# Antibody Fv design against a Tulasnella DRBM protein

The target is a DRBM domain-containing protein from Tulasnella sp. JGI-2019a, and the sequence used may be a single domain of it.

Target sequence: MPQADGFIQLIIPLTLLVTQPRWFTQVHNFAKRRWIDIHVVNVPEGPRHAEVWTSTIIIRDVRTDALVQCAGSMHSATGATKRSAQDAASYLALVALGVTQ

The site consists mostly of β-strands, with a little adjoining loop and helix. The binder is an antibody Fv.

Starting Fv: VH: EVQLVESGGGLVQPGGSLRLSCAASGFTISRYGMHWVRQAPGKGLEWVAATWGGPGYITYADSVKGRFTISADTSKNTAYLQMNSLRAEDTAVYYCARDTVRVAHALEYWGQGTLVTVSS VL: DIQMTQSPSSLSASVGDRVTITCRASQSINNNLAWYQQKPGKAPKLLIYSASSLQSGVPSRFSGSRSGTDFTLTISSLQPEDFATYYCQQGYKYSTFGQGTKVEIK

Predicted complex (target, then binder):
Amino acid sequence: MPQADGFIQLIIPLTLLVTQPRWFTQVHNFAKRRWIDIHVVNVPEGPRHAEVWTSTIIIRDVRTDALVQCAGSMHSATGATKRSAQDAASYLALVALGVTQ
Amino acid sequence: EVQLVESGGGLVQPGGSLRLSCAASGFTISRYGMHWVRQAPGKGLEWVAATWGGPGYITYADSVKGRFTISADTSKNTAYLQMNSLRAEDTAVYYCARDTVRVAHALEYWGQGTLVTVSS
Amino acid sequence: DIQMTQSPSSLSASVGDRVTITCRASQSINNNLAWYQQKPGKAPKLLIYSASSLQSGVPSRFSGSRSGTDFTLTISSLQPEDFATYYCQQGYKYSTFGQGTKVEIK
């Protein structure tokens, strides 16, 4: 993504997109296990036919030493849909938690 | 047009309480991070607290934890800062500001501020 | 907490000068760094977000850059309206401002 006016920065290789489980499912599972506590904010902007979604995953707490201690950190990404933005933000959160690269 | 208007500042004795309001227009506060930032006379900016809509994420600076409570009323599109057990060092202009909700979480829009003076 | 160390605390400059202000984070904050301008009696104004992105309506003489945890605001040719106090702010974890840099007329 070019950097003019907040272009999308996250580039996920095609093989990750087609072969990996949804990143948000993994974040959600960690929250269900009470390994982390999160808050999710999703904001659409722009005209309805060309909405850009921004999703922010806020890690409120990390309750296990099996994960990197990054409580308080915020991870934001954009996408053409709420689902794609949320999934991209989840990837960034998982990187911060030390789960993936 | 995005606007933020603070109110509720004034003179208060140490140990007293005040509630600040930030009335927002031109956007829905439940979709954005809302922040309070203060500036003591002649001093720099100090971030105080933030909330992210609904029952969401709330954070405080260490200097105010346990004394201040940030909240929002989405039906009135208004954020609040309840300040209890006030001290002289809480004397400042209090600004509310809206987060960009982008990667940097910068503060894009600011109110004009409301003065809180804590003095005997 | 993430501490932001801003330098210098003040500087004197003439119209037309190139001005450089730096801010160092106590840990990695990625590109989650913003720069603000504040004039007396006014609320701060966002200049730069994401370390190097120019906010809409801000003149192109303002620029931001990053090297690791060191961040720089540059004013390429100082104008009379640029005499103000400048702050950096990290938005990665909670929020923290630098102590400010007052830019005064020489």

Numbering runs sequentially along each chain. Binder residues carry a VH or VL label, and unlabelled residues belong to the target. All structures and changes in binding given here are predicted, not measured.

At the start, the VH loops reach H39, V43, E45, T56, I58, R60, M74 and S76, while CDR-L3 lies along A71 to H75. Each mutant is built from and compared with the parent sequence, meaning the best design up to that point.

## VL K93I

Should VL K93I be made, recognition of the target is predicted to deteriorate sharply. In CDR-L3, VL K93 hydrogen-bonds to the A71 backbone and rests against G72. Isoleucine has no side-chain donor, which may matter in this parent, but the mutant has no reliable pose in which to check. The parent sequence stays.

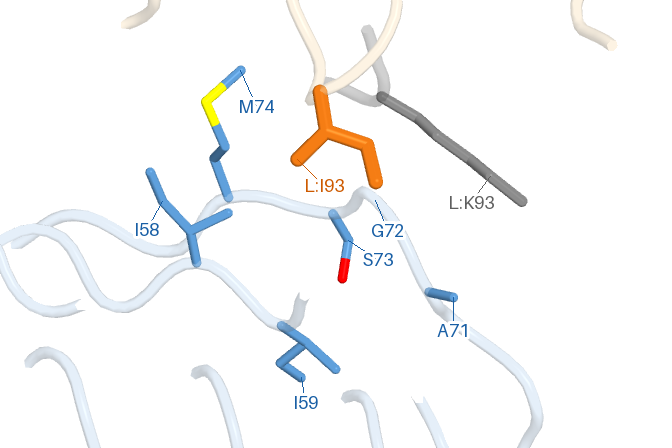
VL K93I overlaid on the parent pose near A71, G72 and S73, with the old side chain gray, the new one orange and target residues blue. Dashes in these pictures mark polar contacts in a single prediction; a bond that most other predictions lack is treated as absent in the text.

## VH R31N and VL K93I

Upon combining VH R31N with VL K93I, the complex is predicted to form far less readily. VH R31 in CDR-H1 only grazes V41, V43 and P44, and the mutant cannot be placed with confidence. VL K93I already does badly in this parent, so the result says little about the asparagine. Neither mutation is kept.

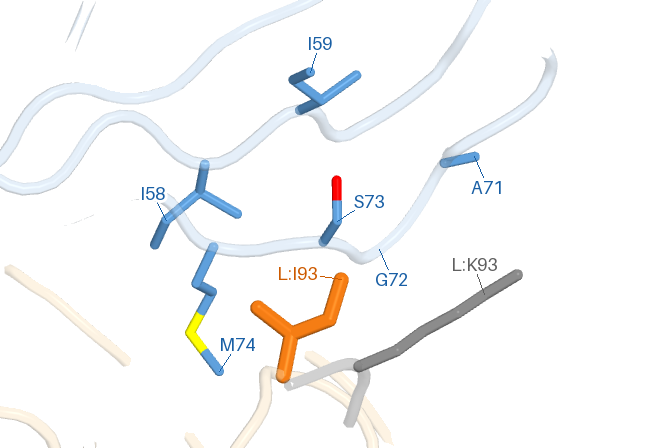
VL K93I overlaid on the parent pose beside A71, G72 and S73.

## VH Y57F and VH V101I

Binding is modelled for VH Y57F with VH V101I, and the pair neither helps nor hurts appreciably. The phenylalanine in CDR-H2 lies against H39, I58 and R60 just as the tyrosine does, suggesting that the ring matters more than the hydroxyl. In CDR-H3, the isoleucine keeps the valine's contact with V43 and adds no other. The parent sequence is unchanged.

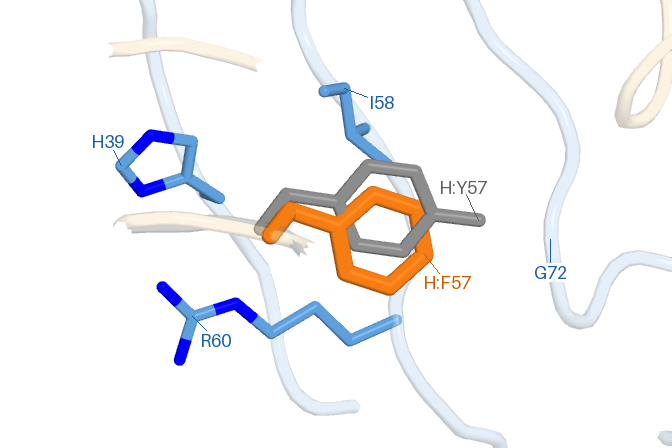
VH Y57F with H39, I58 and R60.

## VH G56Y and VH H105S

In short, VH G56Y with VH H105S pushes predicted binding steeply downward. VH G56 in CDR-H2 makes a backbone hydrogen bond to R60, while VH H105 in CDR-H3 covers T56 and M74 and hydrogen-bonds to S76. Serine is probably too small to do both jobs, and tyrosine adds considerable bulk in place of glycine. With no dependable pose, the effects cannot be separated, and both are dropped.

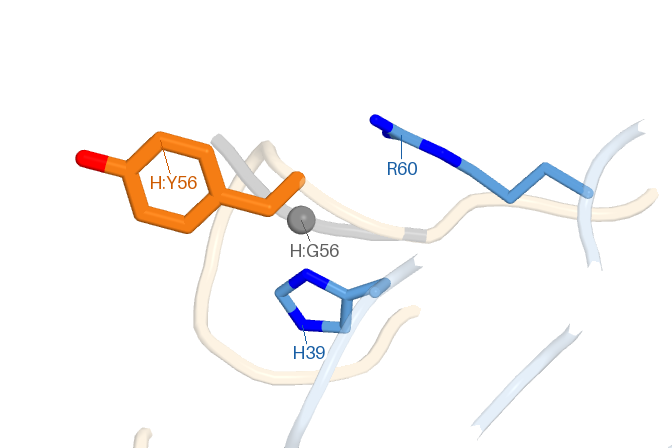
VH G56Y overlaid on the parent pose near H39 and R60.

## VH R31N

The VH R31N mutant looks, in the prediction, like a worse binder than the parent sequence. Its position on the target is uncertain, and the arginine's faint contacts with V41, V43 and P44 do not explain the decline. The starting Fv remains the parent.

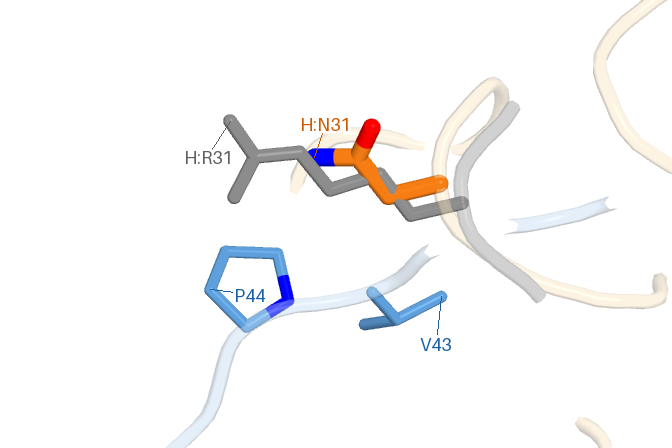
VH R31N next to V43 and P44.

## VH G56E and VL G91I

The mutant with VH G56E and VL G91I may well bind far less tightly than the parent sequence, as modelled. Both mutations add side chains close to the target: VH G56 bonds to R60 through its backbone, and VL G91 in CDR-L3 just brushes M74. Crowding or an altered loop shape is possible, but no convincing pose shows which position is responsible. Neither is retained.

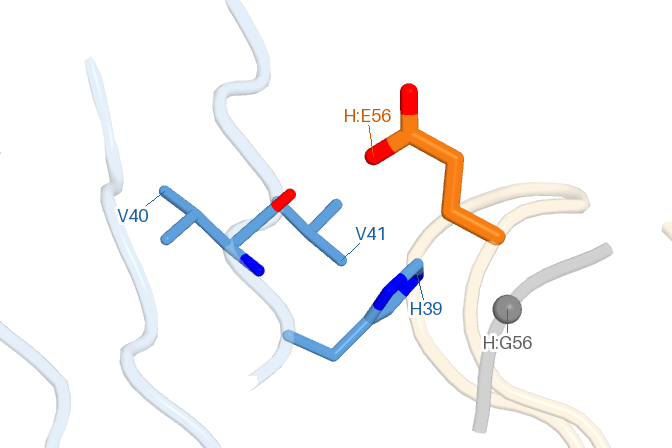
VH G56E near H39, V40 and V41.

## VH G56A and VH V101P

Should VH G56A and VH V101P be made together, recognition is expected to improve. VH A56 preserves the backbone bond to R60 and adds packing against H39, a contact well suited to a small methyl group. VH P101 sits against T54, whereas the valine meets V43, and its ring may also stiffen CDR-H3. Either or both could supply the gain, and the pair enters the parent sequence.

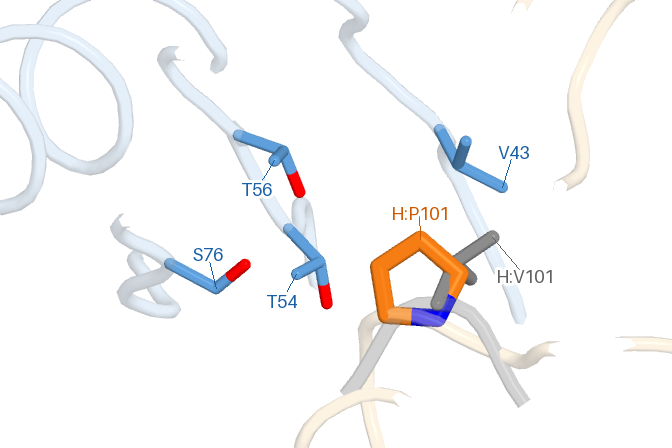
VH V101P with V43, T54, T56 and S76.

## VH W52M and VH H105V

With VH W52M and VH H105V, the modelled complex forms much less readily. VH W52 in CDR-H2 lies on I58 and M74, and VH H105 meets M74 as well. The mutations remove both rings from this hydrophobic patch, and valine cannot hydrogen-bond to S76. These losses are plausible causes, although the mutant has no trustworthy pose. Both are discarded.

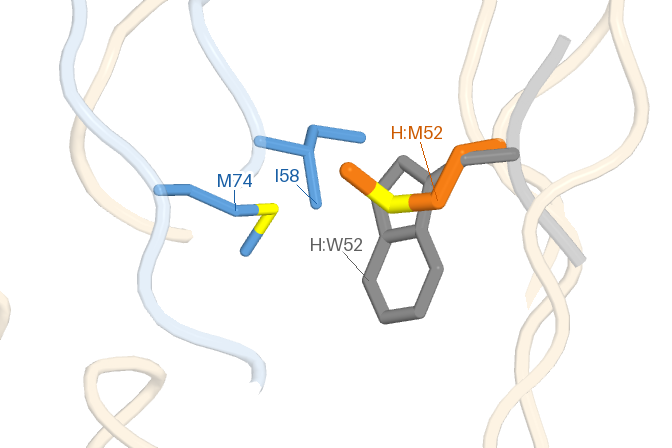
VH W52M overlaid on the parent pose against I58 and M74.

## VH A56E and VL K93T

When VH A56E and VL K93T are evaluated together, predicted binding is about the same. VH E56 keeps the H39 packing and R60 backbone bond and adds a hydrogen bond to H39, so glutamate can fit here. VL T93 still touches G72 but lacks the lysine's bonds to the Q69 and A71 backbones. VH R102 also gains packing against E45. Gains and losses may cancel, and the parent sequence stays.

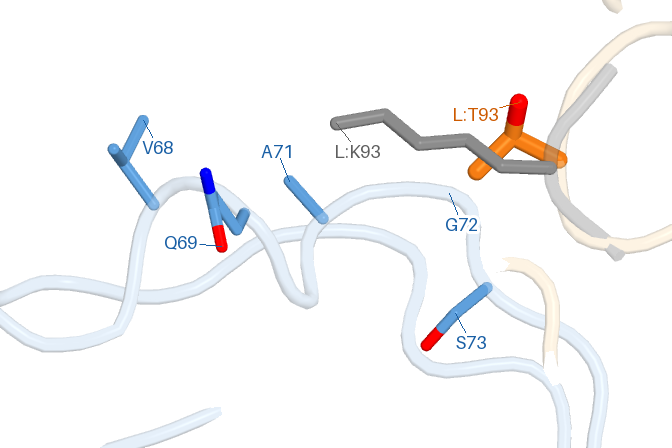
VL K93T beside Q69, A71, G72 and S73.

## VH G53Y and VL N32R

Essentially, VH G53Y with VL N32R leaves predicted binding where it is. VH G53 in CDR-H2 skims H39, and the tyrosine finds no lasting contact. In CDR-L1, the longer VL R32 lies against M74 and bonds to its backbone, where the asparagine hardly reaches.

Elsewhere, VH H105 trades its S76 hydrogen bond for one to T56, and VH Y32 loses a bond to E45. VH R102 gains packing on E45, and VL K93 on A71. The interface seems rearranged to no net benefit, and neither mutation is kept.

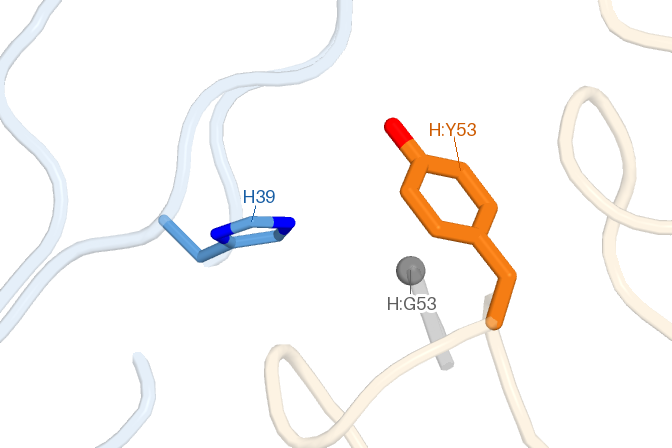
VH G53Y near H39.

## VH R31N with VH A56 and VH P101 in place

The VH R31N mutant now looks like a better predicted binder than the parent sequence. The arginine only glances off V41 through P44, whereas the shorter asparagine settles against V43. The same mutation does worse in the starting Fv, so its value depends on the background. One possibility is that VH V101P leaves V43 more available. VH N31 is carried forward.

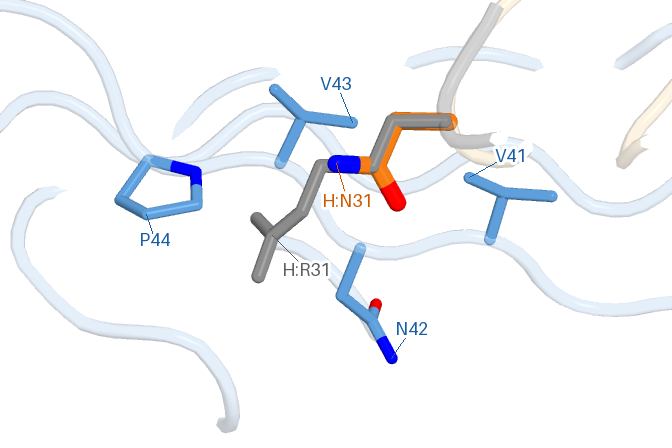
VH R31N alongside V41, N42, V43 and P44.

## VH A104L and VL Y94N

Taken together, VH A104L and VL Y94N may well give tighter predicted binding than the parent sequence. VH A104 in CDR-H3 has no stable contact, but the longer leucine reaches S76. VL Y94 in CDR-L3 only brushes G72 and M74 in this parent, and the asparagine retains a faint touch on G72, so losing the ring probably costs little. VH Y57 also gains contact with M74. The credit cannot be divided, and both mutations join the parent sequence.

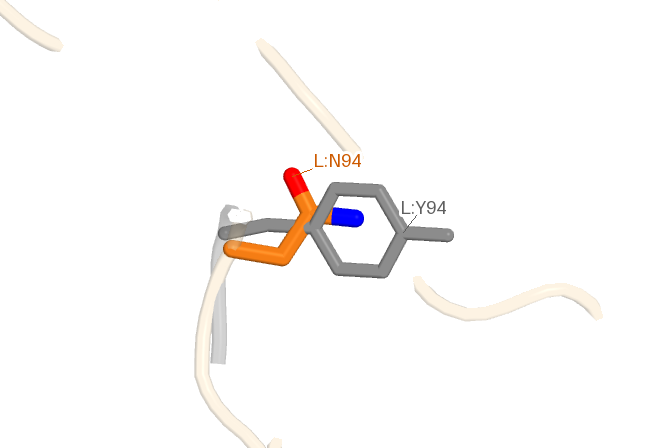
VL Y94N, with no target residue close enough to be drawn.

## VH G53S and VL K93I

Should VH G53S and VL K93I be made, the prediction is that recognition improves. VH G53 has no steady partner, while serine both touches and hydrogen-bonds to H39, apparently a good fit for a short polar group. VL I93 gives up the A71 backbone bond but lies against G72 and S73. VH Y32 gains packing on E45, and VH L104 loses its contact with S76.

VL K93I fares very badly in the starting Fv, so perhaps the mutations added since make the lysine's bond dispensable. Neither mutation is isolated in this background, and both are carried forward.

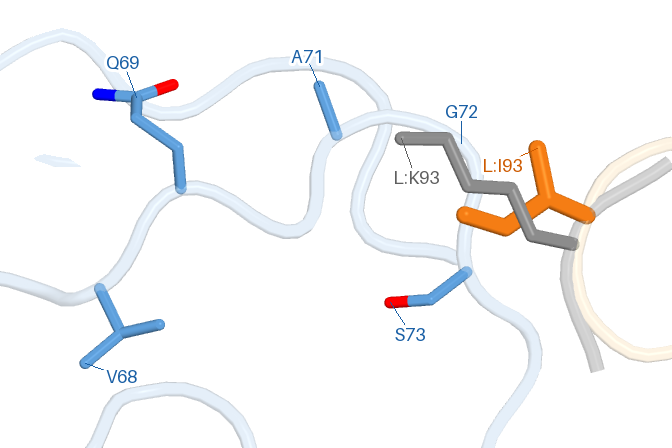
VL K93I beside A71, G72 and S73.

## VH W52I and VH A56D

Upon introducing VH W52I and VH A56D, the complex is computed to form far less readily. VH W52 now spans V41, I58 and M74, a surface that isoleucine is unlikely to cover. Aspartate puts a charge where VH A56 meets H39, though the tolerance of glutamate argues against blaming charge alone. No reliable pose emerges, and the parent sequence stays.

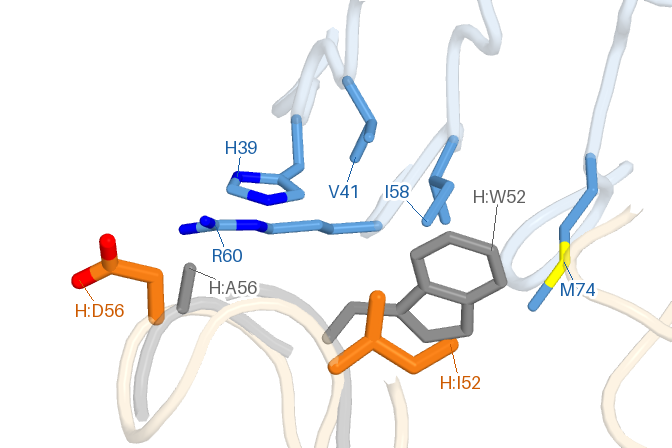
VH W52I and VH A56D among H39, V41, I58, R60 and M74.

## VH W52F

Evaluated by itself, VH W52F greatly hurts predicted binding. Phenylalanine keeps the M74 contact but loses V41 and I58, and neighbouring VH S53 no longer packs against H39. Aromatic character alone is evidently not enough, and the breadth of the indole seems necessary to bridge the patch. The tryptophan is retained.

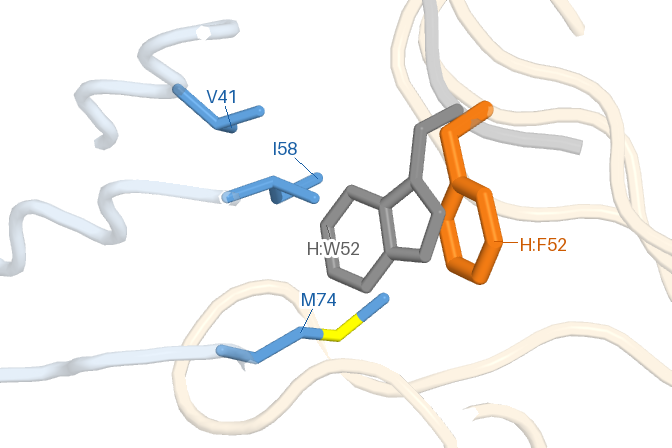
VH W52F with V41, I58 and M74.

## VH T100A and VL Y92A

Overall, VH T100A with VL Y92A drives predicted binding far downward. VH T100 in CDR-H3 has only a marginal contact with E45. VL Y92 in CDR-L3 rests on S73 and H75 and forms a backbone-to-backbone hydrogen bond with M74. Losing its ring is the likelier cause, but the mutations are not tested separately and the mutant's pose is unresolved. Neither is adopted.

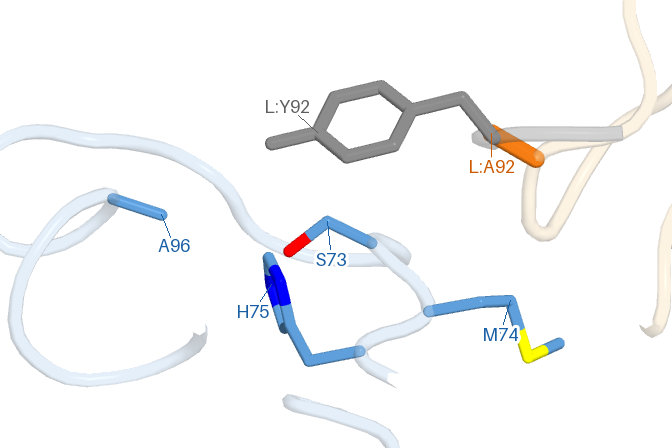
VL Y92A overlaid on the parent pose near S73, M74, H75 and A96.

## The resulting Fv

The best design overall carries R31N, G53S, G56A, V101P and A104L in VH, and K93I and Y94N in VL. It is predicted to bind far better than the starting Fv, with a confidently modelled interface.

Final Fv: VH: EVQLVESGGGLVQPGGSLRLSCAASGFTISNYGMHWVRQAPGKGLEWVAATWSGPAYITYADSVKGRFTISADTSKNTAYLQMNSLRAEDTAVYYCARDTPRVLHALEYWGQGTLVTVSS VL: DIQMTQSPSSLSASVGDRVTITCRASQSINNNLAWYQQKPGKAPKLLIYSASSLQSGVPSRFSGSRSGTDFTLTISSLQPEDFATYYCQQGYINSTFGQGTKVEIK

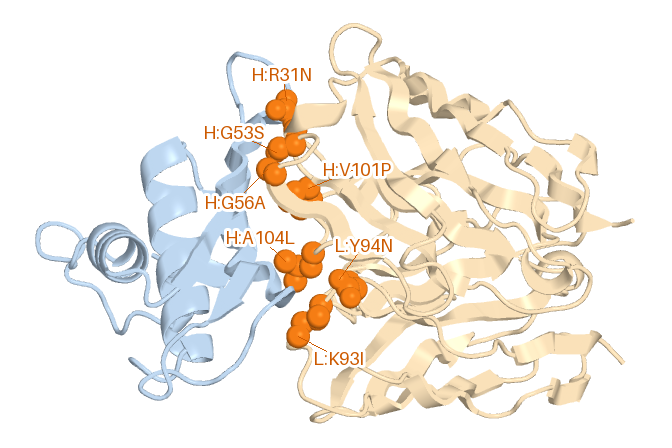
The whole final complex, with the target pale blue, the binder pale orange and side chains that differ from the start as orange spheres.

## What the target wants from a binder

The predictions favor broad rings over the hydrophobic patch around M74. Tryptophan at VH 52 has the firmest support, bridging V41, I58 and M74. VH Y57 adds cover over I58, R60 and M74, and phenylalanine appears tolerated there. VH H105 packs against T56 and M74 while bonding to S76, and VL Y92 holds the S73 to H75 strand through its ring and backbone.

Around that core, the favored residues are mostly compact: VH S53 and VH A56 at H39, VH N31 at V43, VH P101 at T54, and VL I93 at G72 and S73. VH 56 also keeps its backbone bond to R60. The acidic E45 is met by salt bridges from VH R98 and VH R102 and a hydrogen bond from VH Y32, although the two arginines are never mutated.

The predictions argue against shrinking VH W52 and, from paired mutations only, against removing the rings of VH H105 or VL Y92. They also caution against assuming that a mutation transfers between backgrounds, since VH R31N and VL K93I each appear in both worse and better designs.